User: The binder covers a helical face of a bacterial DUF5678 domain-containing protein, along with a neighboring strand and loops.

The target is MTDEEALEKNLTLSFEFSLYLMEHPEFASKIPDRSRIVLLPGDDPELARTNQEIADKAKRFDDEPDRPVVFVTFDRLLPAHSRIERPRLTTPPEIRSAA

The starting 85-residue minibinder is QSLSESAREAFQKLLKEGKVMKIYKAFREIKTVEELKKFLEELREKYGLSRDEAIAILEGFAFALDVEGDSKGAKRNRELLKEIQ

Predicted structure:
Amino acid sequence: MTDEEALEKNLTLSFEFSLYLMEHPEFASKIPDRSRIVLLPGDDPELARTNQEIADKAKRFDDEPDRPVVFVTFDRLLPAHSRIERPRLTTPPEIRSAA
Amino acid sequence: QSLSESAREAFQKLLKEGKVMKIYKAFREIKTVEELKKFLEELREKYGLSRDEAIAILEGFAFALDVEGDSKGAKRNRELLKEIQ
């Protein structure tokens, strides 16, 4: 995965997370001010590893060493637009990182 | 249609047109309220984004600055976004 591919995926994740916080103020209130947010998508382990590496690197160069770091883990993004109403999984999909 | 749905549709259109990265990179360079106001007008004129849609997308880009490890840029641009609301 190239740096530009990772960045573009993270722009989507960051946008969707900001919408989630806007719609869920009670969840947003649990995040300390000044936190570094590390997004860990469960369906994209390569991006999750990249995001962890970015956060580790940023911590080493951070002029605020006591900054809270919050890891946000989620299984996947729901489809942005879908005409399928009430989809159901009868057996949860398994996603292997070697794929 | 809610703001979240409208902003999501706008974001998906920008993504399909290959404009998201360009807009994000321009946002990273904004340092003042005056620059942000001009940028919002540009987004409206060039891409047809309503003010609320553009702000929702830029709030997400402020989070993306954090994800990239630029916490100072993220803080600065969140404060700018608050000032114009």

How should I read the substitutions?

Reply: All structures and binding effects here are computed, not measured. Substituted positions belong to the binder, and the residues they contact belong to the target. Each round is compared with the template, the best design so far.

User: In binder helix 4, G60 skims S14, F15 and S18, F63 rests against F17, S18, L21 and I37, and D66 grazes S35 and R36. Is G60H/F63N/D66S deleterious to binding?

Reply: Yes, severely, by prediction. No reliable bound arrangement emerges. Histidine may crowd the target helix, while asparagine gives up hydrophobic contact.

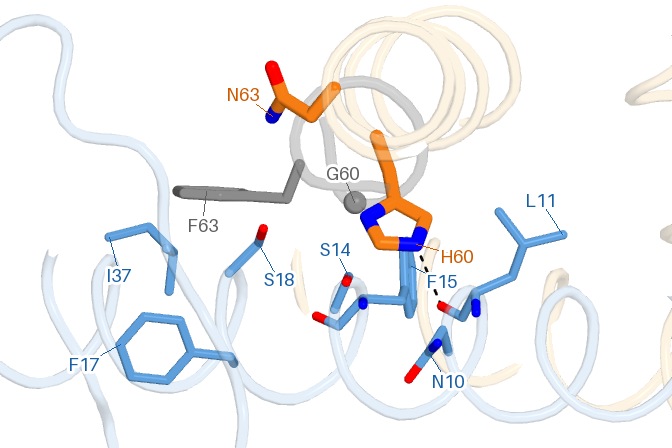
G60H/F63N near target S14, F15, F17 and I37, with old side chains gray, new ones orange and target residues blue. Dashes in these pictures mark polar contacts in a single prediction; some don't hold up in repeat predictions, and the text doesn't count them.

User: In helix 1, R8 lies against L19 and forms a salt bridge with E16. In helix 5, S71 hydrogen-bonds to R36. What would you expect R8Y/S71Q to do to binding?

Reply: Probably weaken it. Y8 touches E16, L19 and R83, and Q71 touches R36 and R67, but both polar links disappear, a plausible cost.

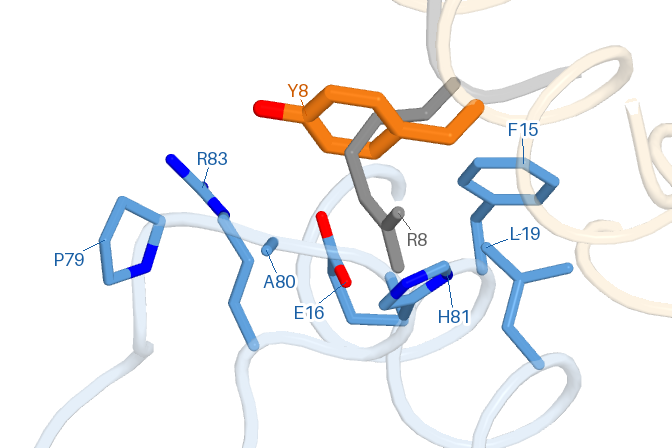
R8Y beside target E16, L19 and R83.

User: L15 in helix 1 contacts E8, I57 in helix 4 contacts F15, and S71 bonds to R36. Does L15Y/I57A/S71Y leave affinity intact?

Reply: No, predicted affinity drops sharply. Y71 keeps the bond and adds D62 and R67, but Y15 only brushes T12, A57 hardly reaches F15, and binder A7 loses F15. Uncovering that hydrophobic ring may be the problem.

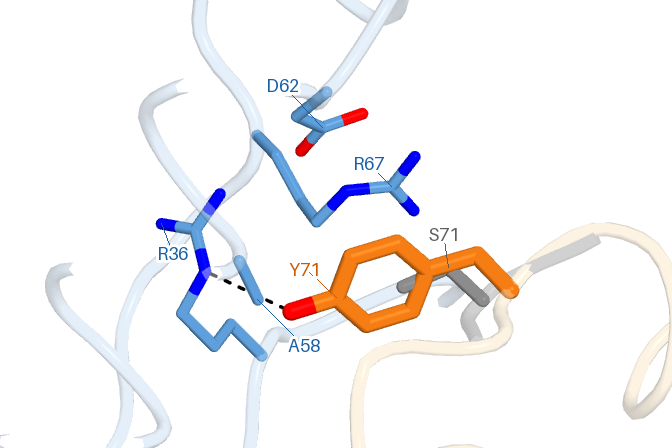
S71Y among target R36, A58, D62 and R67.

User: S4 in helix 1 hydrogen-bonds to E23, L15 meets E8, and A56 in helix 4 skims F15 and S18. Indicate whether S4P/L15Y/A56I raises, lowers or preserves binding.

Reply: It is predicted to preserve it, so the template stays. P4 loses the bond and Y15 makes little contact, while I56 reaches M22, perhaps compensating. L15Y being tolerated here casts suspicion on I57A in the previous round.

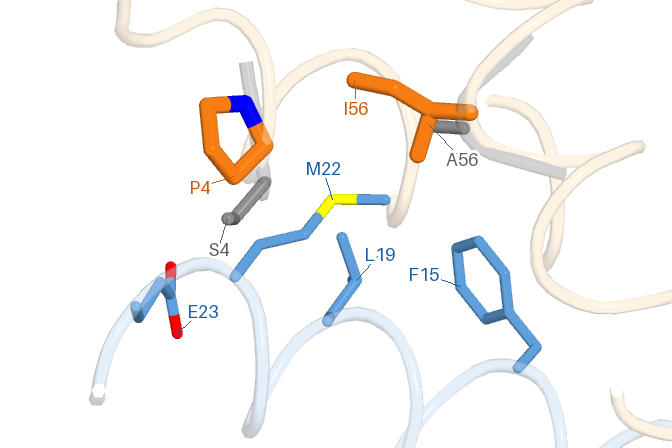
S4P/A56I near target F15, L19, M22 and E23.

User: F63 sits against F17, S18, L21 and I37, and S71 bonds to R36. Is F63L/S71Y deleterious?

Reply: No, it is predicted to be advantageous, and this becomes the template. L63 settles against S14, F17 and S18, and binder V67 gains I37. Y71 keeps the R36 bond while covering A58, D62 and R67. Leucine may fit more easily while tyrosine widens the interface, though neither effect is isolated.

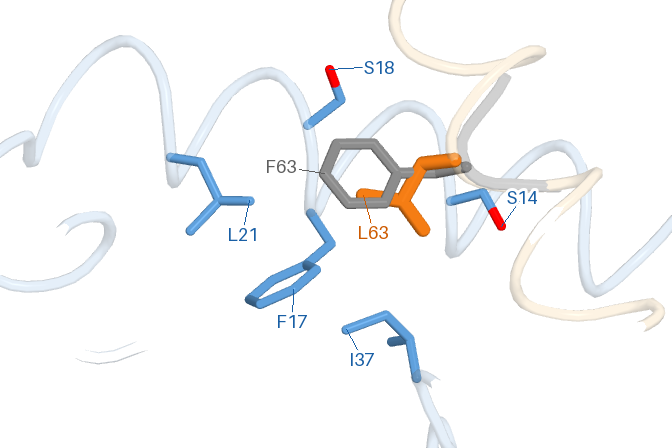
F63L beside target S14, F17, S18 and I37.

User: L15 touches E8, and G60 lies close to S14, F15 and S18. What should L15N/G60F do to binding?

Reply: Probably weaken it greatly. N15 only grazes T12. F60 meets F15, S18, L19 and M22, but binder A7 and I57 lose F15. As with histidine, a ring replacing glycine may wedge the helices apart.

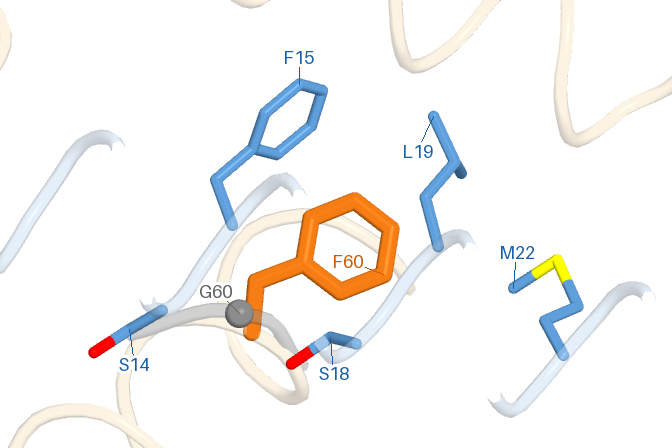
G60F against target F15, S18, L19 and M22.

User: A7 in helix 1 rests on F15, and L63 on S14, F17 and S18. Does A7L/L63F leave affinity intact?

Reply: No, modelled affinity falls steeply. L7 meets L19 and M22 instead of F15, F63 trades S18 for I37, and binder V67 loses I37. Both side chains may be too large for close seating.

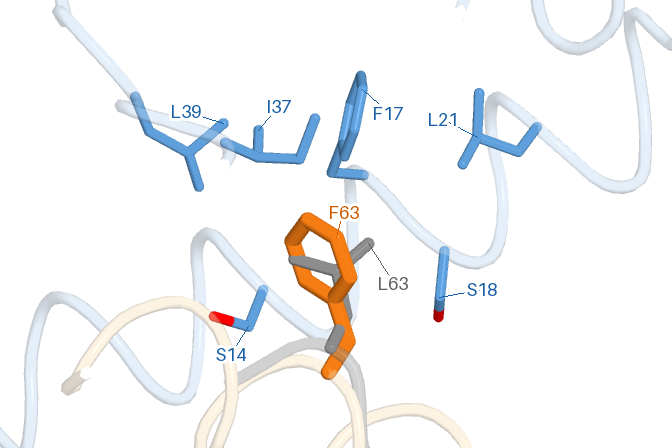
L63F near target S14, F17, S18 and I37.

User: A7 and L63 have those same partners, and Y71 bonds to R36. Does A7Q/L63E/Y71F raise, lower or preserve binding?

Reply: It lowers predicted binding greatly. Q7 trades F15 for L19, E63 puts a charge beside F17, and F71 keeps its packing but lacks the hydroxyl for bonding. Binder I57 and V67 lose hydrophobic contacts too, suggesting a broadly loosened fit.

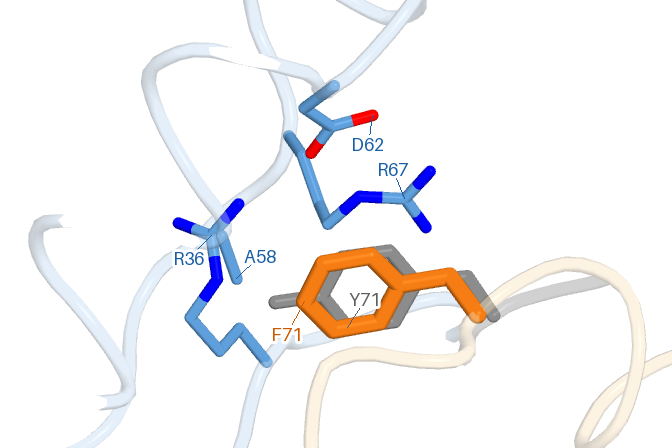
Y71F among target R36, A58, D62 and R67.

User: L15 touches E8, M21 in helix 2 touches L7 and E8, and D66 grazes S35 and I37. Is L15K/M21V/D66N deleterious?

Reply: No, the prediction improves, making this the template. K15 hydrogen-bonds to T12, V21 keeps E8, and N66 bonds to the backbone of S35 and I37. Binder L63 gains I37, and binder E68 bonds to N10. Lysine suits an acidic neighborhood, and asparagine can both donate and accept hydrogen bonds, so either may contribute.

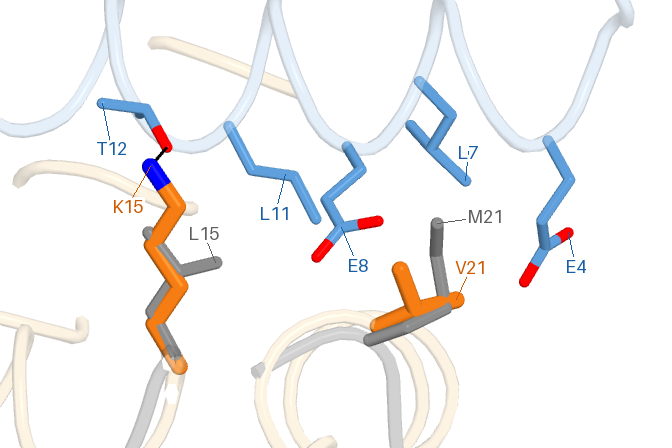
M21V/L15K near target L7, E8 and T12.

User: F11 in helix 1 lies against T12 and F15, and R78 in helix 5 bonds to the D33 backbone. What do you expect from F11M/R78Y?

Reply: Probably no change in binding, so the template stands. M11 retains F15, and Y78 has no stable partner. Methionine seems hydrophobic enough, and the D33 bond looks dispensable.

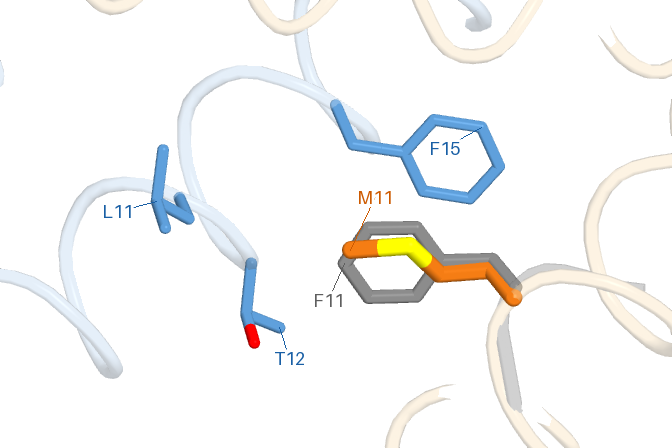
F11M beside target L11, T12 and F15.

User: In helix 4, F61 contacts L11, V67 contacts N10, I37 and L39, and E68 touches L7 and bonds to N10. Does F61E/V67T/E68S leave affinity intact?

Reply: No, computed affinity drops. E61 leaves L11, and S68 scarcely reaches L7. T67 keeps I37 and L39 and bonds to S14, but that apparently cannot repay the lost hydrophobic cover.

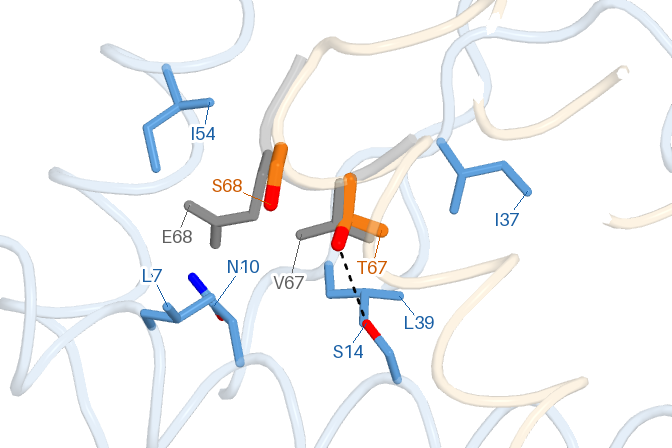
V67T/E68S near target L7, N10, S14, I37 and L39.

User: N66 bonds to the backbone of S35 and I37, and R78 to that of D33. Does N66I/R78F raise, lower or preserve binding?

Reply: It preserves predicted binding and is not adopted. F78 makes no lasting contact, while I66 leans on R36 and I37, perhaps replacing hydrogen bonds with packing.

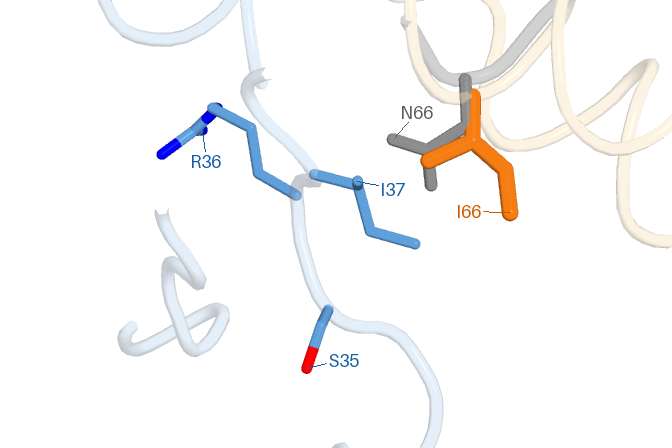
N66I beside target S35, R36 and I37.

User: V20 in helix 2 touches L11, and E68 meets L7 and N10. Is V20L/E68Q deleterious?

Reply: No, it is predicted to be neutral, leaving the template unchanged. L20 only brushes L11, and binder I57 loses F15 without evident cost. Q68 keeps the L7 contact and N10 bond, which apparently need no charge.

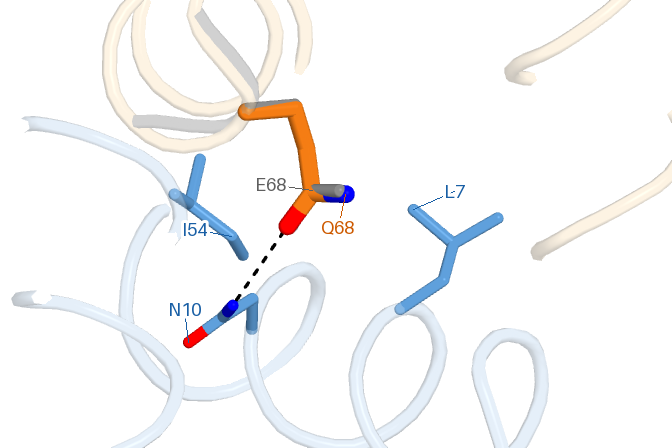
E68Q near target L7, N10 and I54.

User: A7 touches F15, R8 pairs with E16, and F11 covers T12 and F15. What would A7K/R8Y/F11S do to binding?

Reply: Probably weaken it. K7 moves to L19, Y8 bonds to R83 instead of E16, and S11 still touches F15 but offers little hydrophobic surface. Helix 1 likely loses some of its grip.

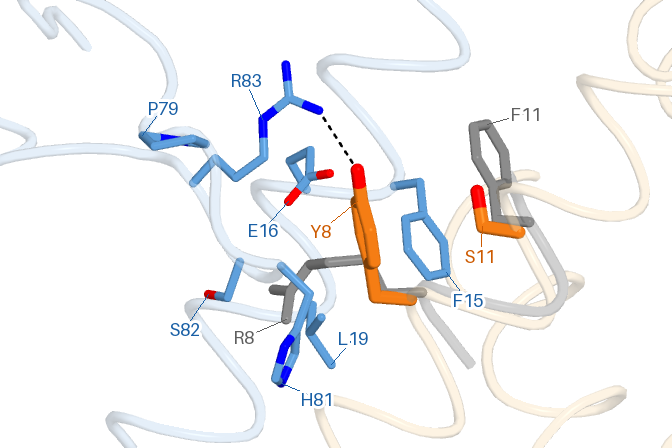
R8Y/F11S near target F15, E16, L19 and R83.

User: A64 in helix 4 skims L11 and S14, N66 bonds to the S35 and I37 backbone, and Y71 bonds to R36. Does A64G/N66I/Y71D leave affinity intact?

Reply: Yes, as modelled, and the template stays. G64 remains in light contact, and I66 meets R36 and I37. D71 forms salt bridges with R36 and R67, perhaps offsetting the lost ring and repulsion from D62.

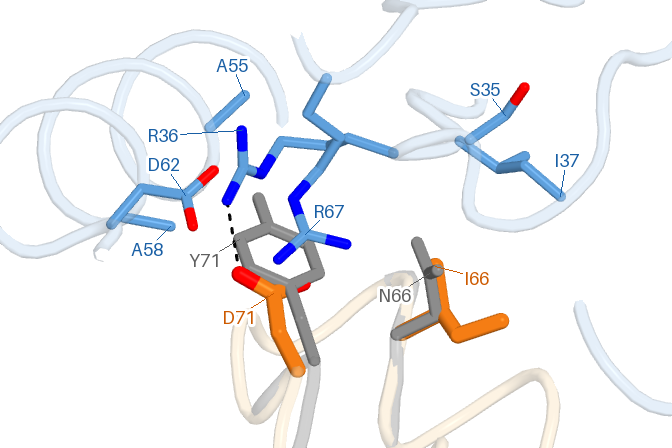
Y71D/N66I near target R36, I37, D62 and R67.

User: Y24 in helix 2 covers L7 and L11, and the loop residue G69 grazes I54 and A58. Does Y24L/G69M raise, lower or preserve binding?

Reply: It lowers it greatly, by prediction. L24 keeps both partners and M69 presses against I54, K57 and A58, but binder Y71 loses R36 and binder A7 loses F15. Methionine may distort the loop or shift the binder, although Y24L could also contribute.

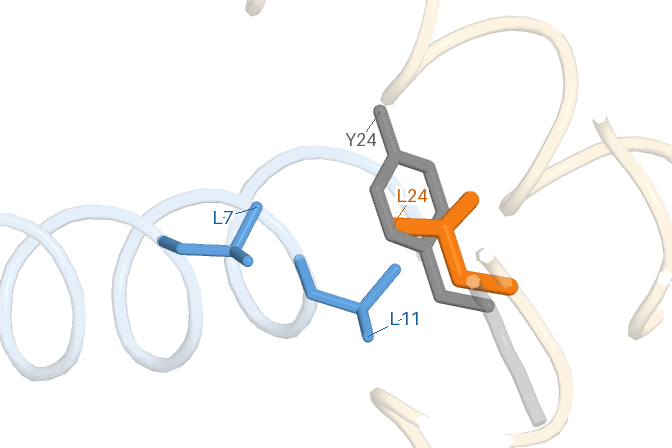
Y24L against target L7 and L11.

User: Q1 at the binder's tip and E9 in helix 1 have no regular partners, while E68 meets L7 and N10. Is Q1E/E9D/E68Q deleterious?

Reply: No, the computed effect is neutral, so nothing carries forward. E1 stays free and Q68 keeps its partners. D9 gains a salt bridge with R83, possibly too exposed to matter.

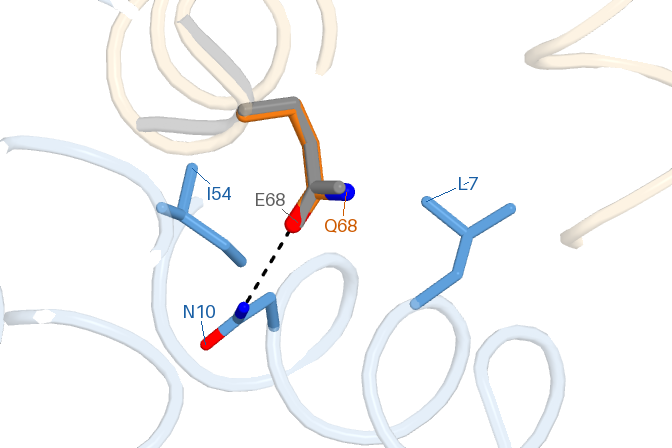
E68Q beside target L7 and N10.

User: L63 contacts S14, F17, S18 and I37, N66 bonds to the S35 and I37 backbone, and Y71 bonds to R36. What do you expect of L63F/N66D/Y71I?

Reply: Probably weaker binding. F63 trades S18 for L39, D66 pairs with R36 instead, and I71 loses its hydrogen bond along with A58 and R67. Undoing earlier substitutions and shrinking the contact at 71 may each cost something.

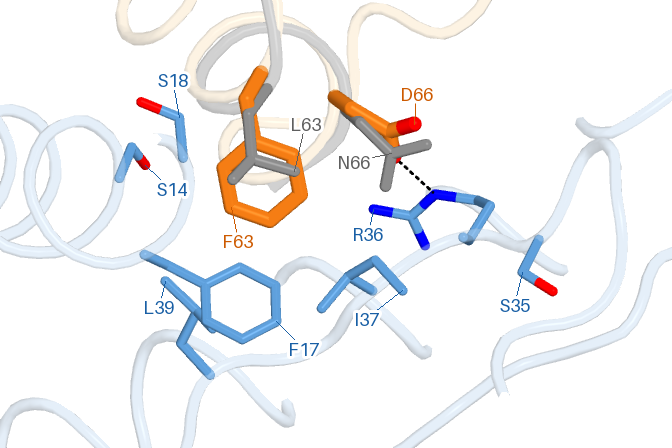
L63F/N66D near target F17, R36, I37 and L39.

User: A64 skims L11 and S14, and E68 meets L7 and N10. Does A64T/E68Q leave affinity intact?

Reply: Yes, predicted affinity is intact, and the template stays. T64 touches L11 and bonds to S14, while Q68 keeps its partners. The contacts do not explain why the extra bond brings no gain.

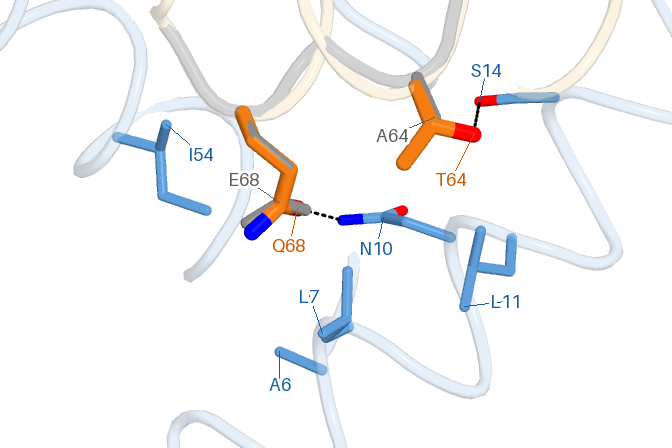
E68Q/A64T near target L7, N10, L11 and S14.

User: Which design comes out best?

Reply: The template carrying L15K/M21V/F63L/D66N/S71Y, which is predicted to bind far better than the start, with a confidently modelled interface.

Its sequence is QSLSESAREAFQKLKKEGKVVKIYKAFREIKTVEELKKFLEELREKYGLSRDEAIAILEGFALALNVEGDYKGAKRNRELLKEIQ

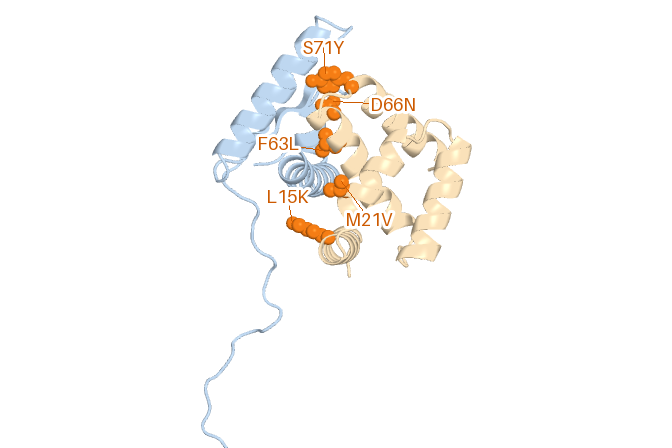
The final complex, with the target pale blue, the binder pale orange and side chains differing from the start as orange spheres.

User: What does this target want from a binder?

Reply: The predictions favor close hydrophobic cover of its helical face, although substitutions came in groups, so individual roles are inferred. Binder A7, I57 and phenylalanine or methionine at 11 surround target F15. Binder Y24 and F61 cover target L11, while binder L63 and V67 fit against target F17, I37 and L39.

Around the rim, they favor binder R8 for target E16, binder K15 for target T12, and glutamate or glutamine at 68 for target N10. Asparagine or isoleucine at 66 suits the target strand, and tyrosine or aspartate at 71 engages target R36 and R67. Binder positions 1, 9 and 78 appear permissive.

They disfavor larger residues at binder A7, G60 and G69, tyrosine at 8, acidic residues at 61 or 63, and a return to phenylalanine at 63. Extra contacts from a bulky side chain seem of little use when they displace existing ones.